Side-chain requirements of a nanobody modelled against a bacterial DUF1257 protein

The starting design was a nanobody (VHH) of 121 residues that sat against a bacterial DUF1257 domain-containing protein, mainly through its second and third complementarity-determining regions (CDR2 and CDR3). All structures and binding outcomes described here were computational predictions, and none was measured experimentally.

Target sequence: MSHFTSIKTQIVEKEYLKQALSDLGHAYQEGNVQIRGYQGIQTPVAIKIPTKNSGYEIGFRQLDNAYEIVADWWGIRDIKQDQFLQQVSQLYAYHAAKAKLEEQGFSLASEETQEGDRLHLVLRRVV

Starting nanobody: EVQLVESGGGVVQPGGSLRLSCAASGFNFSEYVMSWVRQAPGKGPEWVSSISNSGILFLYADSVKGRFTISRDNSKNTLYLQMNSLRPEDTALYYCARDSGGFNLGDFDVSSQGTLVTVSS

A model of the two together, with the target as the first chain:
Amino acid sequence: MSHFTSIKTQIVEKEYLKQALSDLGHAYQEGNVQIRGYQGIQTPVAIKIPTKNSGYEIGFRQLDNAYEIVADWWGIRDIKQDQFLQQVSQLYAYHAAKAKLEEQGFSLASEETQEGDRLHLVLRRVV
Amino acid sequence: EVQLVESGGGVVQPGGSLRLSCAASGFNFSEYVMSWVRQAPGKGPEWVSSISNSGILFLYADSVKGRFTISRDNSKNTLYLQMNSLRPEDTALYYCARDSGGFNLGDFDVSSQGTLVTVSS
């Protein structure tokens, strides 16, 4: 019996997902790749992220027009599911918003926040 | 060659402040999550804080939340830790580290030698 679970997200654009993963320092493989789980059972994903527990990976798979996170979380000890989802979603939204604003001629001039669950964006027009 | 060189340690009274710096060279600094780690006398390493590649997300150990601020300047290849309201239990060797495992993982493949912070009256 597979122990893979899926978490639906609102992540649509692969480009910004990749930028979020890179900003978090996660190595990833894309393409026709598979993640592994309990007893070496595999399932196909579009993006694969290794974990410290060899033989257990995290994947992103498209369902309809959005990505879902797929993993066998019972075997993943170094990455917590809720924290991972929150961090990826925040950085995805940040990169998507930044790209849209740069398209309009703005640049980001950020100020740091004191606590990590809120991001404050400071913008200035470049030209 | 990859190097991390920290500075800014010293002796300070309880309630005081210090600012640590960590200069990076030999790698593309902006492509790595960076962390501060400390080791008190006779204890193992303790993770203090991490900051994402772009500096947009950061995380702190509960013991330092509200007192310490991590930051980075990718144009200067430099990581910082502003330490305020210092307590005697903050006494430790502080070092910066490059995180190869990603944010929240604490899998450090390169670290600095460390700078001593002593908080005593």
């Amino acid at each position: 019996m597979s122990h893979f679970t899926s978490i639906k997200t609102q992540i649509v654009e692969k480009e910004y997902l990749k930028q979020a993963l890179s900003d978090l320092g996660h190595a990833y493989q894309e393409g026709n790749v598979q993640i592994r789980g309990y007893q070496g059972i595999q399932t196909p994903v579009a993006i694969k992220i290794p974990t410290k527990n060899s033989g257990y990976e995290i994947g992103f798979r498209q369902l309809d027009n959005a990505y879902e996170i797929v993993a066998d979380w019972w075997g993943i000890r170094d990455i917590k599911q809720d924290q991972f989802l929150q961090q990826v979603s925040q950085l995805y939204a940040y990169h998507a918003a930044k790209a849209k604003l740069e398209e309009q001629g703005f640049s980001l001039a950020s100020e740091e926040t004191q606590e990590g669950d809120r991001l404050h964006l400071v913008l200035r027009r470049v030209v | 060659e990859v190097q991390l060189v920290e500075s800014g340690g010293g002796v300070v009274q309880p309630g005081g402040s210090l600012r640590l710096s960590c200069a990076a060279s030999g790698f593309n600094f902006s492509e790595y999550v960076m962390s501060w780690v400390r080791q008190a006398p006779g204890k193992g390493p303790e993770w203090v804080s991490s900051i994402s590649n772009s500096g947009i997300l950061f995380l702190y150990a509960d013991s330092v939340k509200g007192r310490f601020t991590i930051s980075r300047d990718n144009s200067k290849n430099t990581l910082y830790l502003q330490m305020n309201s210092l307590r005697p239990e903050d006494t430790a060797l502080y070092y910066c580290a490059r995180d190869s495992g990603g944010f929240n993982l604490g899998d450090f493949d390169v670290s600095s030698q460390g700078t001593l912070v002593t908080v005593s009256s």

Residues are numbered sequentially along each chain, without an antibody scheme. In CDR2, binder S52, N53 and S54 gathered around the helical target residue D23 and hydrogen bonded to it, while binder I56 and L57 covered a patch formed by target Q87, L91, Y94 and L119. In CDR3, binder F103 paired its backbone with that of target L24, binder N104 bonded to target Q87, and binder L105 lay among the target's loops. Binder V33, F58 and K65 met target L24, T113 and E115, respectively. Each mutant was compared with the template, the best design up to that point.

The first mutant swapped L to D at position 57, where the leucine had rested on target Q87, L91 and L119. This was predicted to weaken binding greatly, and the nanobody could no longer be placed reliably. A likely reason was the cost of burying a carboxylate against a largely nonpolar patch.

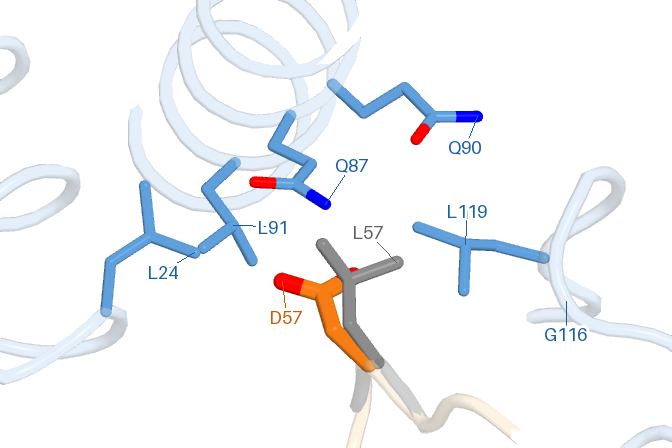
L to D at position 57, overlaid on the template's pose, with the old side chain in gray, the new one in orange and target residues including Q87, L91 and L119 in blue. Dashes in these pictures mark polar contacts in a single prediction; the discussion ignores those that don't recur across predictions.

The same leucine, with the same contacts, was changed from L to T at position 57. The mutant was expected to be a weaker binder, and its placement was uncertain. Threonine was probably too short and polar to cover the patch, though its lack of charge may explain why it cost less than aspartate.

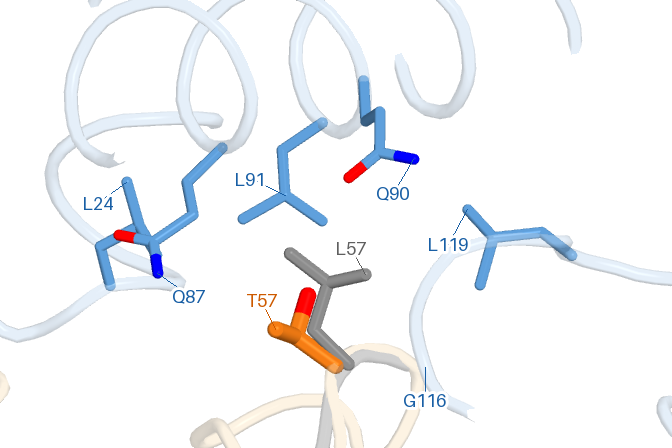
L to T at position 57, overlaid on the template's pose beside target Q87, L91 and L119.

Swapping S to N at position 52 replaced a serine that lay against target D23 and hydrogen bonded to it. The modelled interface deteriorated sharply. No dependable arrangement emerged, but since asparagine can also donate hydrogen bonds, its size or geometry was the more plausible obstacle.

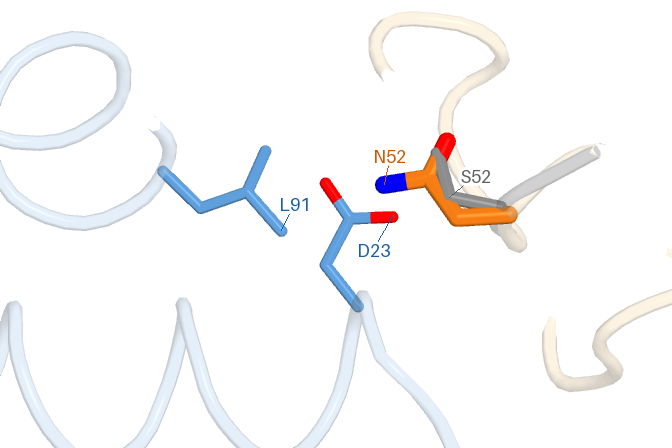
S to N at position 52, superimposed on the template's pose with target D23 and L91.

In CDR3, L to I at position 105 altered a residue that nestled among target H26, K52, D78 and I79 and bonded to that lysine through its backbone. The swap was predicted to diminish binding, and it left the binding mode unclear. The isomers are similarly hydrophobic, which suggested that branching next to the backbone suited this site poorly.

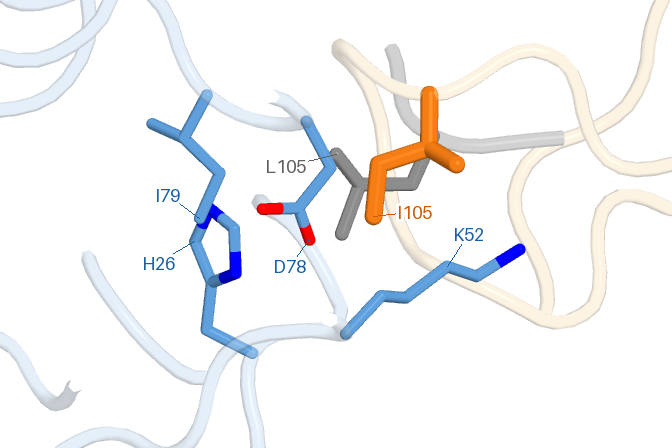
L to I at position 105, with target H26, K52, D78 and I79.

The next mutant carried N to K at position 53. The asparagine had bonded to the backbone of target S22 and leaned on target D23, which it also held through its own backbone. This swap was predicted to strengthen binding greatly, and the mutant became the template. Lysine kept those interactions, packed against target S22 and bonded to its side chain. Elsewhere, binder F58 gained contact with target D117 and L119, and binder N104 bonded to target H26. The longer side chain probably engaged the helix more fully, and its positive charge may have suited the neighbourhood of the aspartate, although no salt bridge appeared.

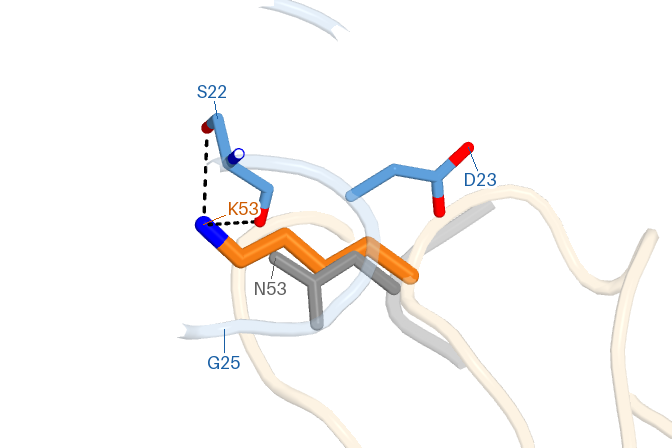
N to K at position 53, with target S22, D23 and G25.

With K53 in place, G to H at position 101 added a side chain where glycine had only grazed target G25 and H26. The swap was predicted to destabilize the complex. Histidine engaged those residues no better, and binder F58 lost contact with target L119. The local contacts did not explain the result, though the loop may have depended on glycine's flexibility.

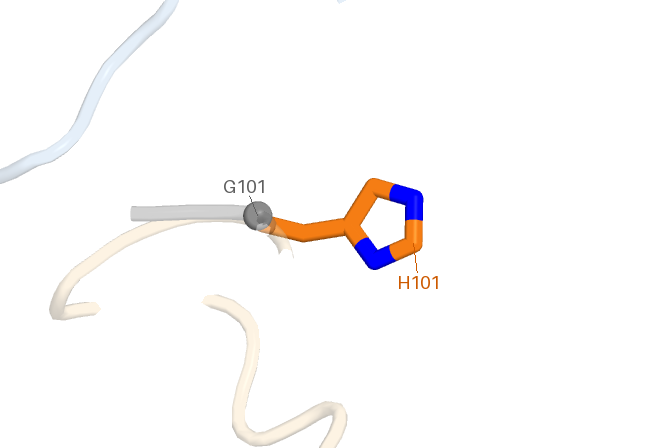
G to H at position 101, with no target residue near enough to be drawn.

Another CDR3 glycine, which just brushed target K52, was swapped from G to Q at position 106. Predicted binding was essentially unchanged, and the template was retained. Glutamine likewise stayed at the fringe of the interface and apparently added little. Binder F58 meanwhile traded target D117 and L119 for target Q114.

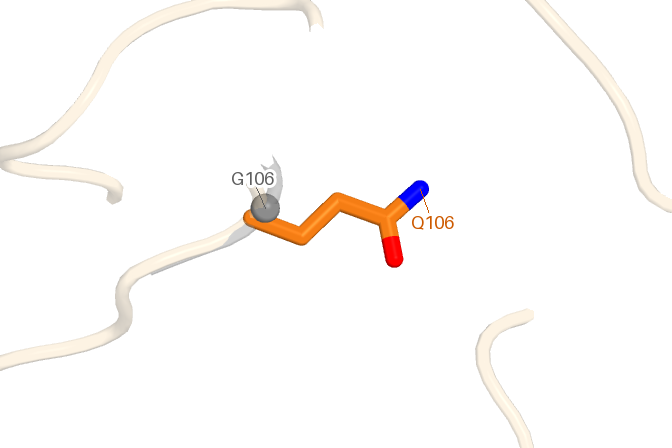
G to Q at position 106, with no target residue within drawing distance.

A swap of G to W at position 106 put a large aromatic residue at this same marginal contact with target K52. The mutant was expected to be a stronger binder and was carried forward as the template. The backbone of binder W106 now bonded to target K52, and that of binder F103 to target H26. In exchange, binder F103 left target Q87 and binder N104 lost its bond to target H26. Because the gains involved the backbone, tryptophan may have acted by settling the loop into a shape that neither glycine nor glutamine favored.

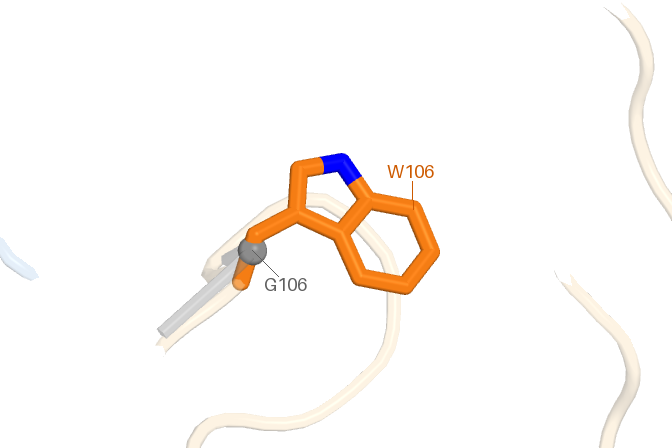
G to W at position 106, with no target residue close enough to appear.

On the template bearing K53 and W106, S to K at position 54 replaced a serine that held target D23 through both its hydroxyl and its backbone. Binding was predicted to weaken severely, and no trustworthy pose was obtained. Charge complementarity was evidently insufficient here, probably because a long lysine could not reproduce the close approach of the hydroxyl.

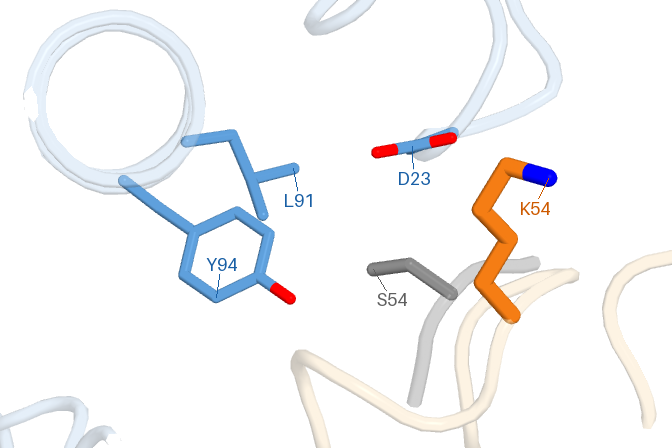
S to K at position 54, with target D23, L91 and Y94.

The swap of F to P at position 58 removed a phenylalanine that, in this template, rested on target D117. It was predicted to boost binding, so P58 joined K53 and W106 in the template. Proline made no lasting contact with the target, and binder L57 lost a contact with target Q90, so the contacts did not account for the gain. The phenylalanine had changed partners from mutant to mutant and may have contributed little, whereas proline may have stiffened the end of CDR2.

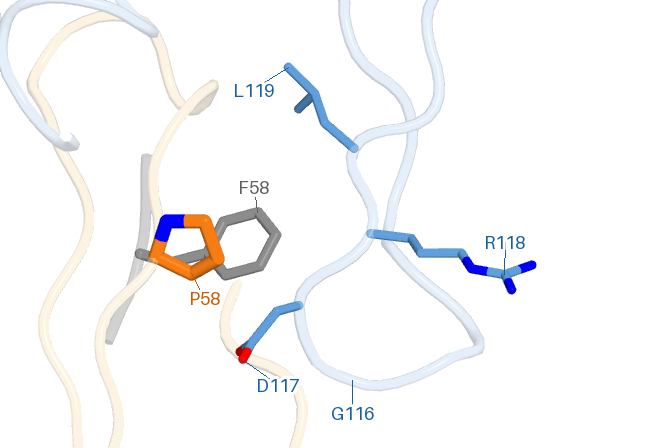
F to P at position 58, with target G116, D117, R118 and L119.

The following mutant carried L to P at position 105. The leucine by then touched target H26, T51, K52, D78 and I79 and retained its backbone bond to the lysine. The modelled interface deteriorated greatly. Proline held no steady contact, and the bonds from binder N104 to target Q87 and from binder W106 to target K52 also disappeared. Lacking both leucine's reach and an amide hydrogen, proline probably vacated the site and distorted the adjoining loop.

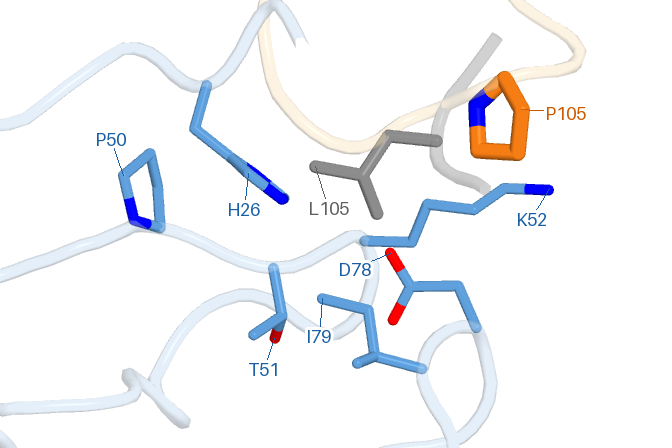
L to P at position 105, with target H26, P50, T51, K52, D78 and I79.

Changing S to N at position 54 put an amide in place of the serine whose side chain and backbone bonded to target D23. This was predicted to diminish binding. Asparagine still bonded to the aspartate and packed against it, but the backbone bond was gone, as were a bond from binder S52 and one from the backbone of binder K53. The larger residue seemed to keep its own side-chain interaction at the expense of the surrounding network.

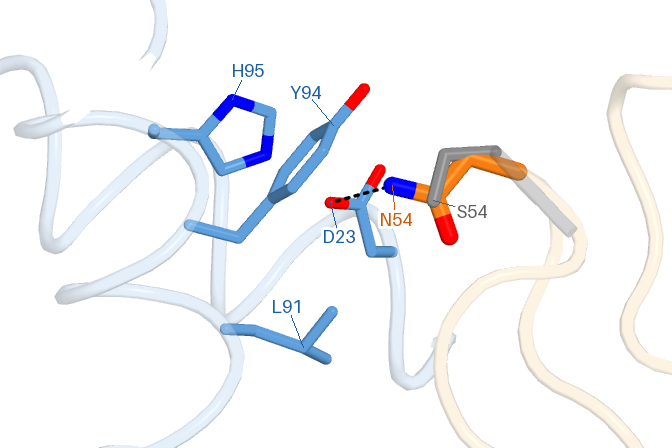
S to N at position 54, with target D23, L91, Y94 and H95.

The swap of L to G at position 57 removed a side chain that lay on target Q87 and L91 in this template. A weaker binder was expected. Glycine scarcely reached target Q87, Q90 and L91, and binder L105 lost contact with target H26. New packing of binder L59 on target Q83 and binder F103 on target Q87 did not compensate. Together with aspartate and threonine, glycine pointed to a need for nonpolar bulk here.

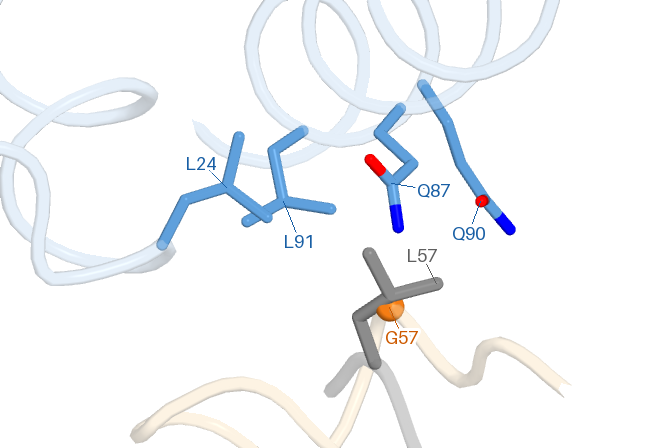
L to G at position 57, with target L24, Q87, Q90 and L91.

With S to V at position 54, the serine bonded to target D23 gave way to a branched, nonpolar residue. The swap was predicted to destabilize the complex markedly. Valine touched the aspartate without bonding to it, binder S52 lost both its bond and its packing there, and binder K53 lost a backbone bond. Valine probably disturbed the network as asparagine had, while offering no polar group in return.

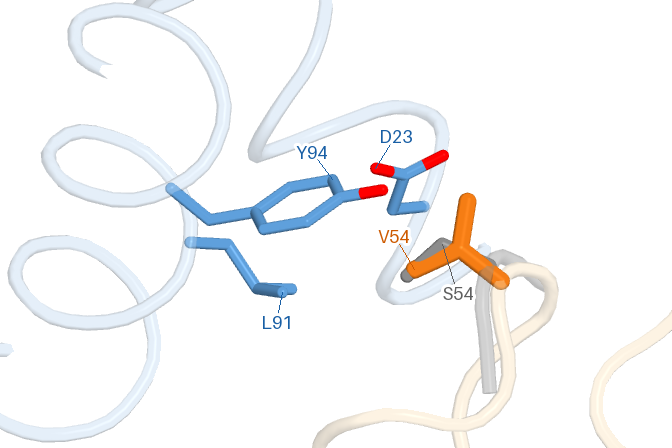
S to V at position 54, with target D23, L91 and Y94.

In CDR3, N to E at position 104 changed the residue that hydrogen bonded to target Q87. The mutant was expected to bind about as well as the template, which was kept. Glutamate preserved the bond and added packing against target I79. Either polar side chain could apparently partner the glutamine, and the extra contact may have been offset by the cost of partly burying a charge.

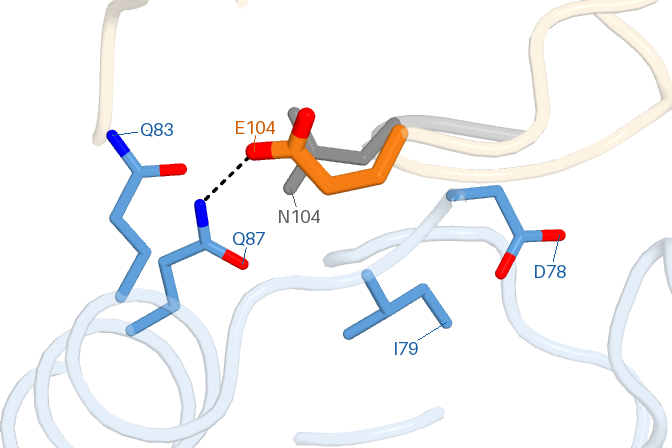
N to E at position 104, with target D78, I79, Q83 and Q87.

A swap of S to L at position 52 took away the hydroxyl that sat against target D23 and bonded to it. This mutant was expected to be a much weaker binder, and its position on the target was unresolved. Leucine has no side-chain donor and, like asparagine, was probably too large for the space.

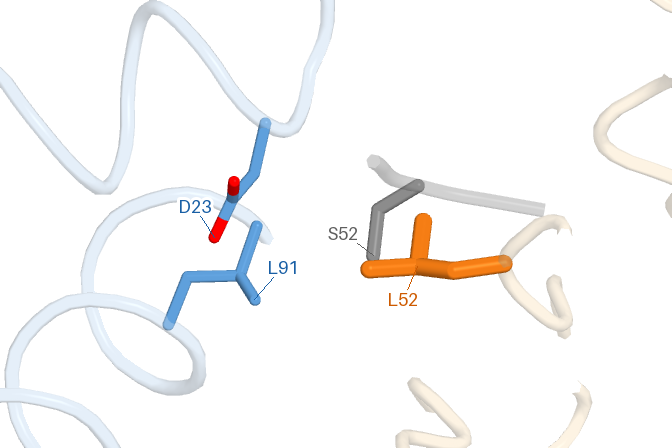
S to L at position 52, with target D23 and L91.

Swapping G to Y at position 102 introduced a ring where glycine had lightly skirted target L24, G25 and H26. It was predicted to diminish binding substantially. Tyrosine lay against target G25, H26, T51, D78 and I79, and bonded to target D78 and the backbone of target K52, while binder F103 regained target Q87. Binder L105, however, lost its packing on target H26 and I79 and its backbone bond to target K52. The tyrosine appeared to compete for the leucine's site, so that its new contacts displaced more valuable ones.

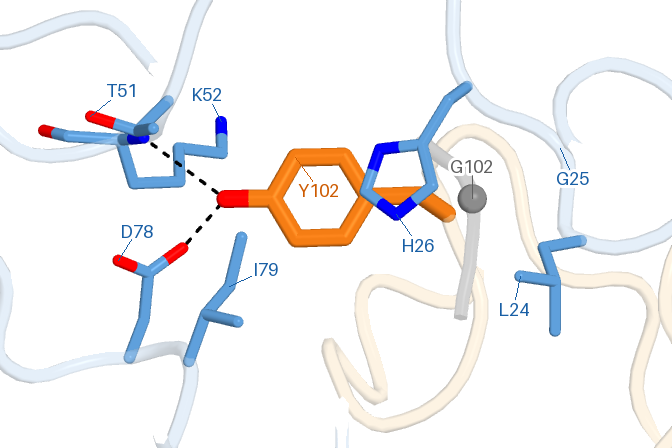
G to Y at position 102, with target G25, H26, T51, K52, D78 and I79.

The serine that packed and bonded against target D23 was also swapped from S to I at position 52. This was predicted to weaken binding greatly, and the nanobody found no well-defined placement. As with asparagine and leucine, the likely cause was a larger side chain where a compact hydroxyl had fitted.

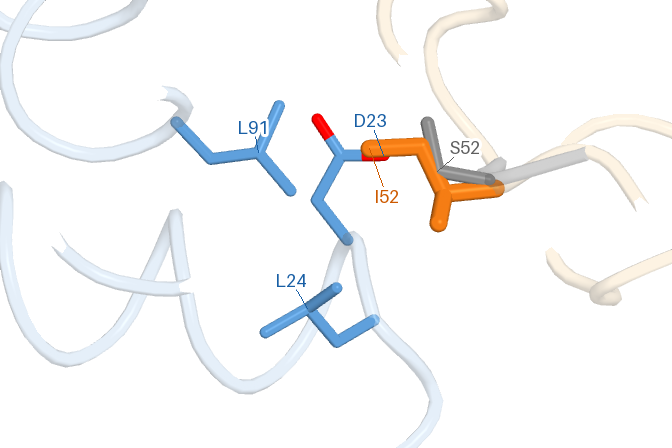
S to I at position 52, overlaid on the template's pose with target D23, L24 and L91.

The best design overall combined N to K at position 53, F to P at position 58 and G to W at position 106. It was expected to be a much stronger binder than the starting nanobody, and its interface was modelled with confidence.

Final nanobody: EVQLVESGGGVVQPGGSLRLSCAASGFNFSEYVMSWVRQAPGKGPEWVSSISKSGILPLYADSVKGRFTISRDNSKNTLYLQMNSLRPEDTALYYCARDSGGFNLWDFDVSSQGTLVTVSS

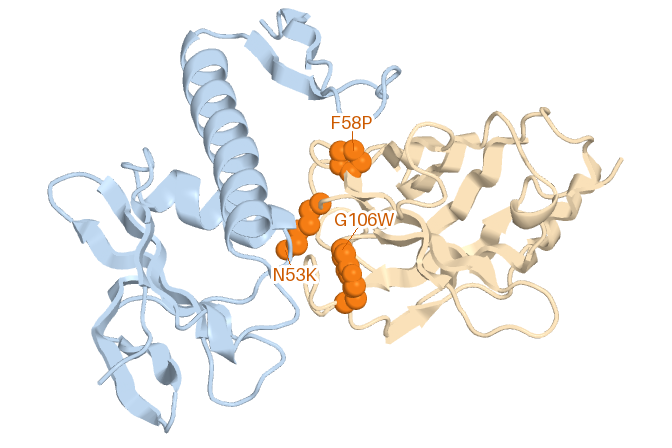
The whole final complex, with the target in pale blue, the binder in pale orange and the side chains that differ from the start as orange spheres.

Taken together, the predictions favored a binder that enclosed target D23 in a close network of side-chain and backbone hydrogen bonds. This called for serine at binder positions 52 and 54, where every larger residue tried was predicted to weaken binding, and for lysine between them to reach target S22. Beside that network, the predictions favored nonpolar bulk over target L91, supplied by leucine at binder position 57. Binder I56 shared this patch and binder F103 lay on target L24, although neither was varied.

In CDR3, the predictions favored leucine at position 105 among target H26, T51, K52, D78 and I79, glycines at binder positions 101 and 102, and a polar partner for target Q87 at position 104, either asparagine or glutamate. Tryptophan at binder position 106 and proline at 58 were also preferred, possibly for their effects on loop shape. The predictions argued against crowding target D23, placing a charged or smaller residue at binder position 57, reshaping binder L105, or adding a bulky neighbour that competed for its site.